User: What chemical problem does this site pose for a binder?

Reply: The target, an HPr domain-containing protein from Spirochaetaceae, presents greasy helical side chains beside an acidic loop and strand. A binder has to cover the hydrocarbon without stranding the nearby polar groups. Every structure and outcome here is computed, and none is measured.

User: The target sequence is: MEKTSAIIHNEKGIHVRPSGLIFKAIMGYSGTIIVTKDGVDTEINDIISILTLGLGHNCQIEISVNGENEKEMIGILKGLFEKSYEFEEQ

The starting nanobody, numbered sequentially along its chain, is: QVQLQESGGGLVQAGGSLRLSCAASGRDFRVNAMGWFRQAPGKEREFVAAINWSNGDTNYADSVKGRFTISRDNAKNTVYLQMNSLKPEDTAVYYCAAVVRDSSGIRPTYWGQGTQVTVSS

Predicted structure:
Amino acid sequence: MEKTSAIIHNEKGIHVRPSGLIFKAIMGYSGTIIVTKDGVDTEINDIISILTLGLGHNCQIEISVNGENEKEMIGILKGLFEKSYEFEEQ
Amino acid sequence: QVQLQESGGGLVQAGGSLRLSCAASGRDFRVNAMGWFRQAPGKEREFVAAINWSNGDTNYADSVKGRFTISRDNAKNTVYLQMNSLKPEDTAVYYCAAVVRDSSGIRPTYWGQGTQVTVSS
């Protein structure tokens, strides 16, 4: 099991487009991904589970990955949750 | 556990409307979000719309913005999808999904069995 923290830098937060990119990165992963926000754990496995988190600018979360290649997966996830997407869209 | 039951699918001509419903039932759960996905034959399931139960925020795929409206009835744990200005490319099996909080304390996602929507030109 790997755990890390992440801070949402994107000004508009994690809306549909960033959620879609995160989902593409985890699609087909056999392990378990849990995001903790404000002490509440949510299993992440699709766009709706990401959107339900309500991740706005400067939100802090904990990411937990348990499974095959968990160190690689958690690094990818931290990067995607922290990425700024504003340059791509208005 | 939690069961999701979709209804309201059917055959409609292009330009027509349909309203889908999905009710969540079970023991000792609370809905955190509900939404709709769809899958056409030979294609991957794609996101359509979702509504957060805590604040009512809605999210839509770009392909349906302005044509589809998601809404909810909190007391019935039910989500609706009003589909207007339907196009042949909207033809798919529509799946309801729900993120819930159950007795485990972790928020799992549950899926319905699907309802067919067919839009003829």
């Amino acid at each position: 099991m790997e755990k890390t923290s992440a801070i949402i830098h994107n000004e508009k937060g994690i809306h549909v487009r960033p959620s879609g990119l995160i989902f593409k990165a985890i699609m087909g992963y056999s392990g378990t991904i849990i995001v903790t926000k404000d002490g509440v754990d949510t299993e992440i496995n699709d766009i709706i589970s990401i959107l339900t988190l309500g991740l706005g600018h400067n939100c802090q979360i904990e990411i937990s990955v348990n499974g095959e290649n968990e160190k690689e997966m958690i690094g990818i996830l931290k990067g995607l949750f922290e990425k700024s997407y504003e340059f791509e869209e208005q | 556990q939690v069961q999701l039951q979709e209804s309201g699918g059917g055959l409609v001509q292009a330009g027509g409307s349909l309203r889908l419903s999905c009710a969540a039932s079970g023991r000792d759960f609370r809905v955190n979000a509900m939404g709709w996905f769809r899958q056409a034959p030979g294609k991957e399931r794609e996101f359509v719309a979702a509504i957060n139960w805590s604040n009512g925020d809605t999210n839509y795929a770009d392909s349906v913005k302005g044509r589809f409206t998601i809404s909810r009835d909190n007391a019935k744990n039910t989500v609706y999808l009003q589909m207007n200005s339907l196009k042949p490319e909207d033809t798919a099996v529509y799946y309801c999904a729900a993120v819930v909080r159950d007795s485990s304390g972790i928020r799992p996602t549950y899926w319905g069995q699907g309802t067919q929507v067919t839009v003829s030109s």

How do they meet?

Reply: The binder's F37, A50, A97 and V99 surround target I48, while its F47 and N59 cover target V16 and L51. Binder R45 and D62 form salt bridges with target D46 and R17. In CDR3, the backbone of R107 hydrogen-bonds to that of D41 and E43 on the target's strand.

User: What does I106Y do in CDR3?

Reply: It comes out far behind the start in the prediction. Binder I106 rests against target E43, whereas the tyrosine variant has no reliable placement. The ring may be too bulky beside the strand.

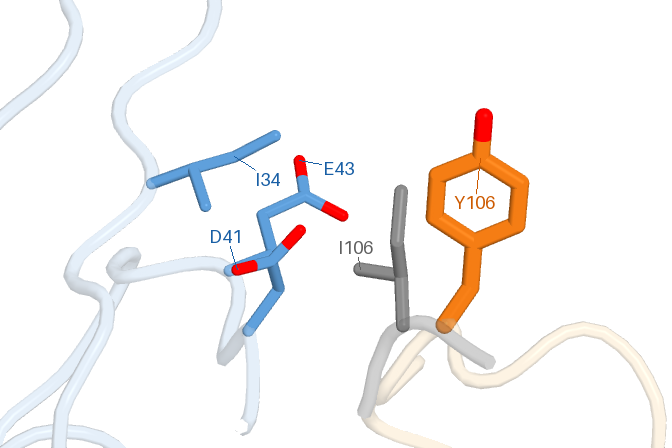
I106Y overlaid on the earlier pose near target I34, D41 and E43, with the old side chain gray, the new one orange and target residues blue. In every panel, a dashed line is a polar contact in that particular model; only those that persist from model to model count as bonds in the text.

User: And A33M/R107I, in CDR1 and CDR3?

Reply: Predicted affinity falls sharply. Binder A33 only grazes target I48 and T52, while R107 lies against target V40 and T42. No dependable complex emerges, and either mutation could be responsible.

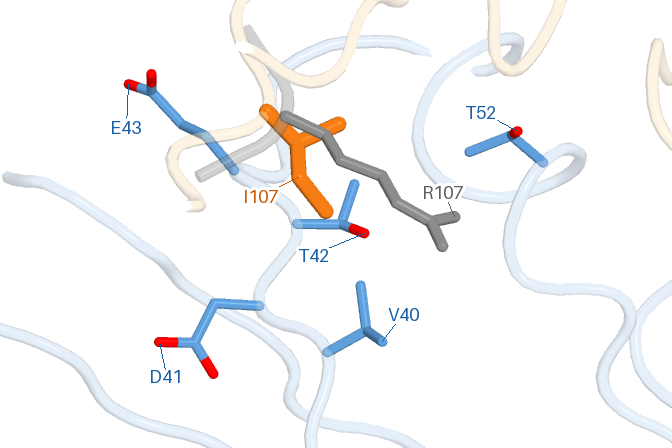
R107I overlaid on the earlier pose, with target V40, D41, T42 and E43.

User: How about N59R/R107Y, in CDR2 and CDR3?

Reply: The pair scores far below the start. It alters both the cover over target V16 and L51 and the residue paired with the strand. The binder's position becomes uncertain, so the two effects cannot be separated.

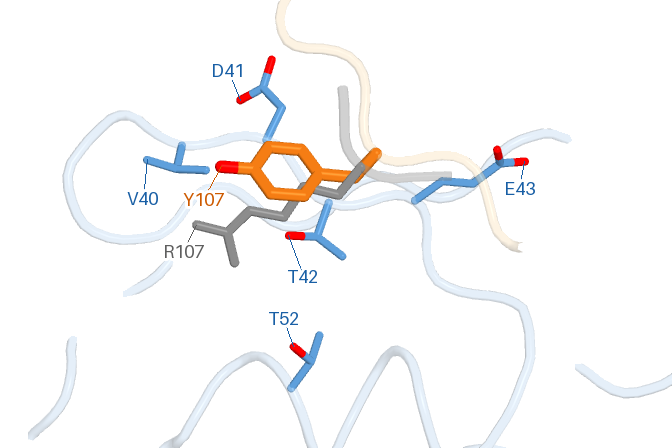
R107Y overlaid on the earlier pose, with target V40, D41, T42 and E43.

User: What happens with A33P?

Reply: It underperforms badly in silico. The light touch on target I48 and T52 gives way to no settled arrangement. Proline lacks a backbone NH and restricts the chain, which may distort the end of CDR1.

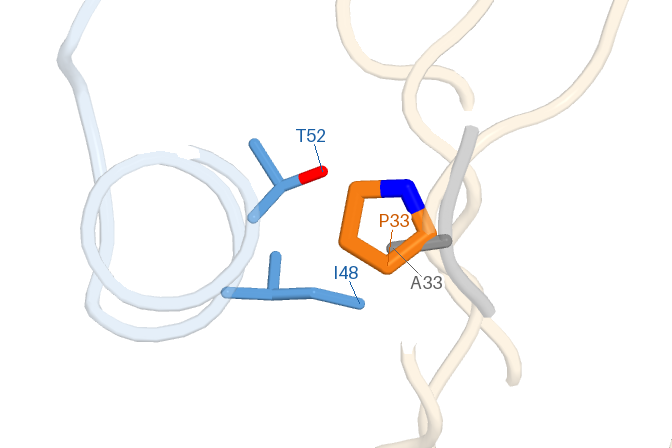
A33P overlaid on the earlier pose, beside target I48 and T52.

User: And R107Q?

Reply: It is superior by the score and becomes the best design so far. Glutamine retains the backbone bonds to target D41 and E43 and the packing on V40 and T42. It also adds a hydrogen bond to T42, a plausible source of the gain. Despite the nearby acids, arginine has no salt bridge to lose.

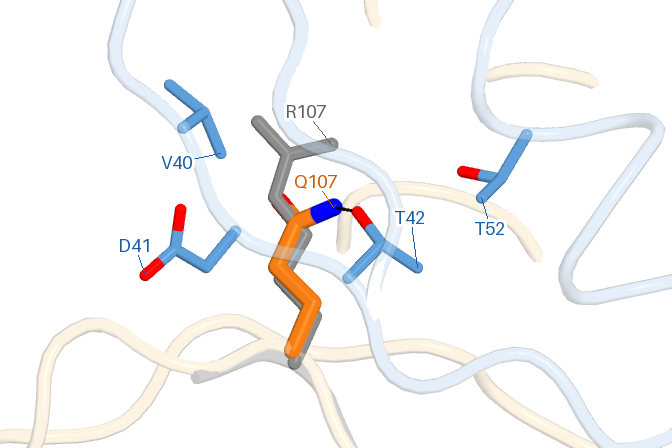
R107Q with target V40, D41 and T42.

User: Building on that, what about N32T/N52Y, in CDR1 and CDR2?

Reply: It falls far behind in the prediction. Both asparagines only skim the target. The new threonine presses on target T52, and the tyrosine lies against L51 and T52, hydrogen-bonding to the L51 backbone. These added contacts do not explain the drop.

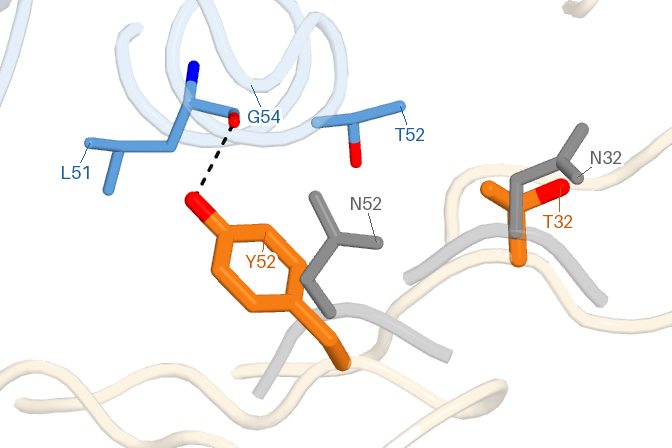
N32T/N52Y with target L51, T52 and G54.

User: What does N52D do?

Reply: It scores far below the best design so far. The asparagine brushes target L51, T52 and G54, but with aspartate no credible pose appears. Their shapes are similar, so the negative charge or the lost hydrogen-bond donor may be the cause.

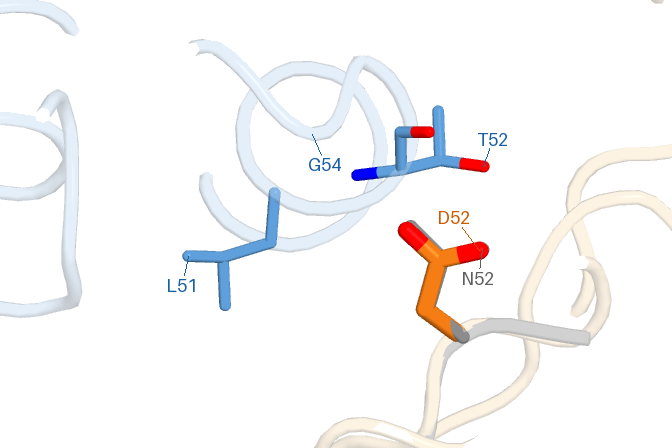
N52D overlaid on the earlier pose, near target L51, T52 and G54.

User: How does A33S fare?

Reply: Predicted affinity rises, and the serine is carried forward with Q107. Like alanine, it sits against target T52, but it also hydrogen-bonds to that residue. A hydroxyl probably suits this spot by offering a polar partner with little extra bulk.

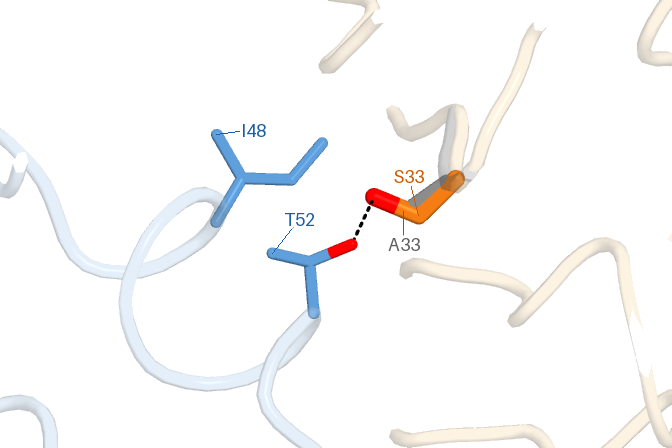
A33S beside target I48 and T52.

User: And A50L in CDR2?

Reply: It is greatly inferior by the score. Binder A50 nestles against target I48, and the leucine variant finds no convincing fit. The methyl group may already fill the available room.

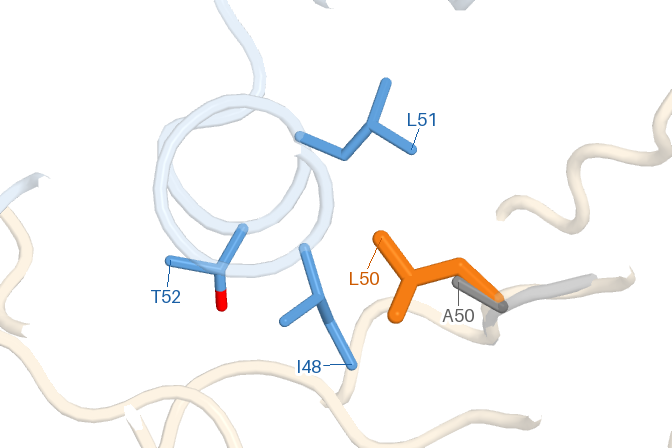
A50L overlaid on the earlier pose, with target I48, L51 and T52.

User: What about N52F/A97G, in CDR2 and CDR3?

Reply: The pair underperforms heavily in silico. Phenylalanine turns a faint contact with target T52 into packing on L51 and T52, but glycine scarcely reaches I48, which A97 covers. Binder S33 and A50 also lose their packing on T52 and I48, respectively. A loosened seat for the helix could explain this, though neither mutation is isolated.

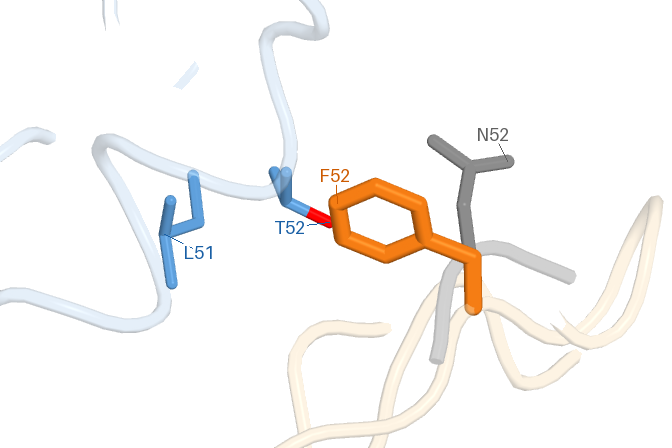
N52F with target L51 and T52.

User: And S33L?

Reply: Predicted affinity drops steeply. Leucine trades the hydrogen bond to target T52 for packing across I48, L51 and T52. Meanwhile, binder A50 and A97 come off I48, and Q107 loses its backbone bond to target E43. The larger side chain seems to prop the surfaces apart.

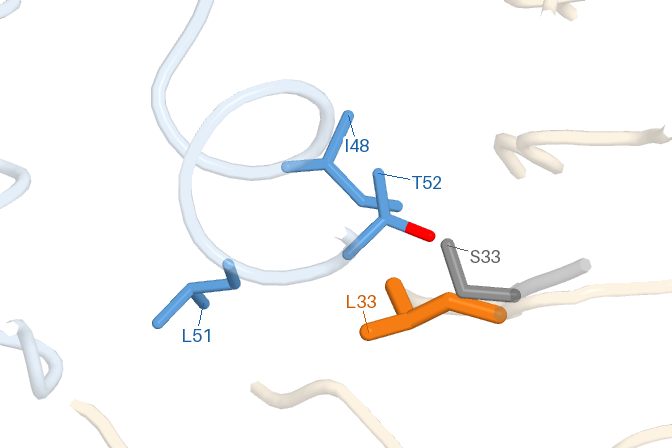
S33L with target I48, L51 and T52.

User: What comes of N32I/N59L?

Reply: It scores far below the best design so far. Binder N32 is at the fringe of target T52, and N59 lies on V16 and L51. Leucine might seem suited to those greasy neighbours, but the pair yields no trustworthy complex, and the contacts do not reveal why.

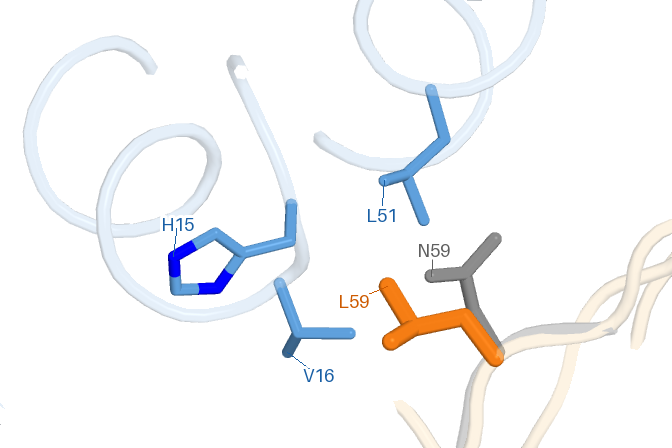
N59L overlaid on the earlier pose, near target H15, V16 and L51.

User: How does Q107A compare?

Reply: It comes out behind in the prediction. The backbone bonds to the strand survive, as does packing on target T42, and binder T109 gains a hydrogen bond to target N45. But alanine gives up the V40 contact and the hydrogen bond to T42, suggesting that side-chain reach matters here.

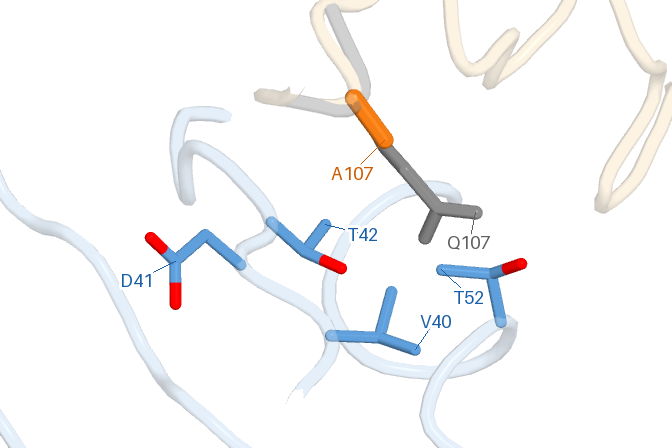
Q107A with target V40, D41 and T42.

User: And N52R?

Reply: It is about level by the score, so asparagine stays. Where N52 just brushes target T52, arginine hydrogen-bonds to the T52 backbone and rests on G54. A long side chain can apparently fit here, although these contacts bring no predicted gain.

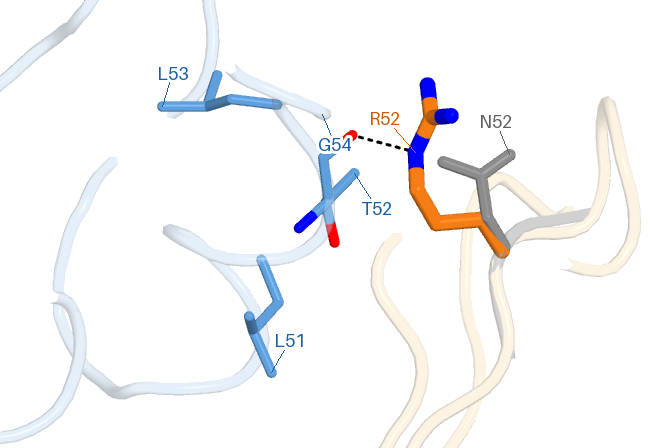
N52R with target L51, T52, L53 and G54.

User: What does A97P do?

Reply: Predicted affinity falls a long way. Alanine supports target I48, while the proline variant cannot be placed with confidence. Proline may disrupt the binder's strand leading into CDR3.

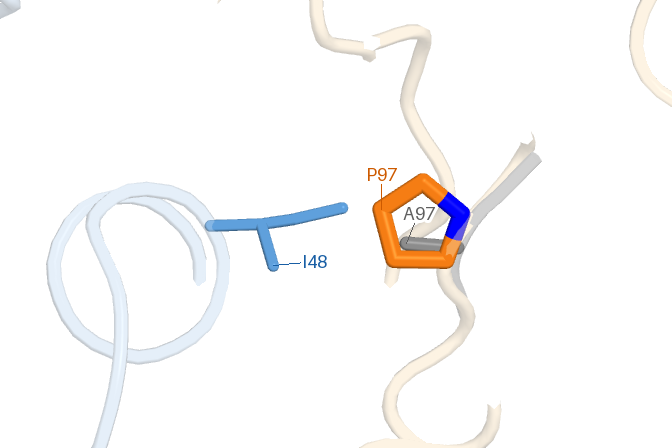
A97P overlaid on the earlier pose, beside target I48.

User: And Q107L/P108K in CDR3?

Reply: The pair outperforms the best design so far in silico, and both mutations are kept. Leucine gives up the hydrogen bond to target T42 but preserves the backbone pairing and the packing on V40 and T42. Binder P108 has no consistent target contact, while lysine just reaches E43. Binder V99 also loses its contact with target S49. Nonpolar cover for V40 or attraction to the acidic strand could help, but this round cannot distinguish them.

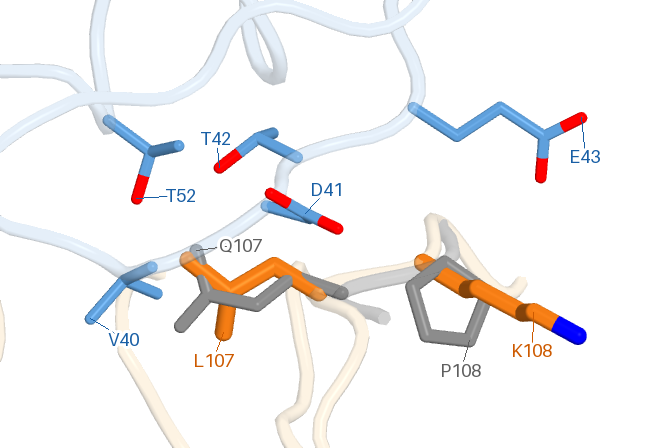
Q107L/P108K with target V40, D41, T42 and E43.

User: Which design is best overall?

Reply: The one carrying A33S/R107L/P108K, which scores far above the start and has a confidently predicted interface. In that model, binder N32 and S33 both hydrogen-bond to target T52.

Its sequence is: QVQLQESGGGLVQAGGSLRLSCAASGRDFRVNSMGWFRQAPGKEREFVAAINWSNGDTNYADSVKGRFTISRDNAKNTVYLQMNSLKPEDTAVYYCAAVVRDSSGILKTYWGQGTQVTVSS

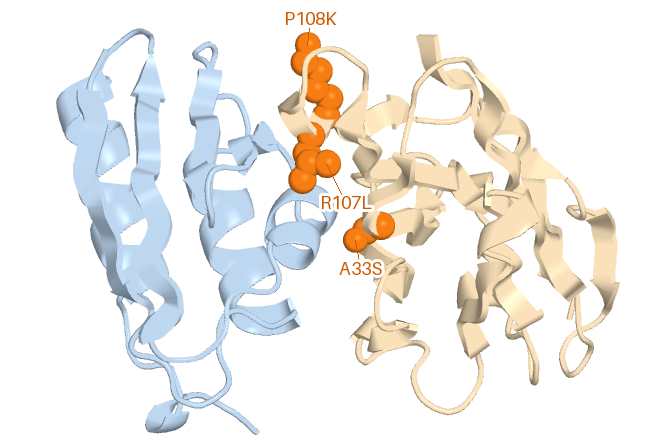
The final complex, with the target pale blue, the binder pale orange and side chains that differ from the start as orange spheres.

User: So what does this target want from a binder?

Reply: The predictions favor a close fit around target I48, made by binder F37, V99 and the small A50 and A97. Binder F47 and N59 cover target V16 and L51, and R45 pairs with target D46. The framework contacts come from the starting design and are not tested by mutation.

Beside target T52, the models prefer a small hydrogen-bonding residue, serine, at binder position 33. Along the target's strand, they favor backbone pairing at binder position 107 with a side chain that reaches V40 and T42: glutamine, or leucine accompanied by K108.

They disfavor leucine at binder positions 33 and 50, proline at 33 and 97, aspartate at 52 and tyrosine at 106. Extra contacts alone do not raise predicted affinity, especially when existing ones around the target's helix are lost.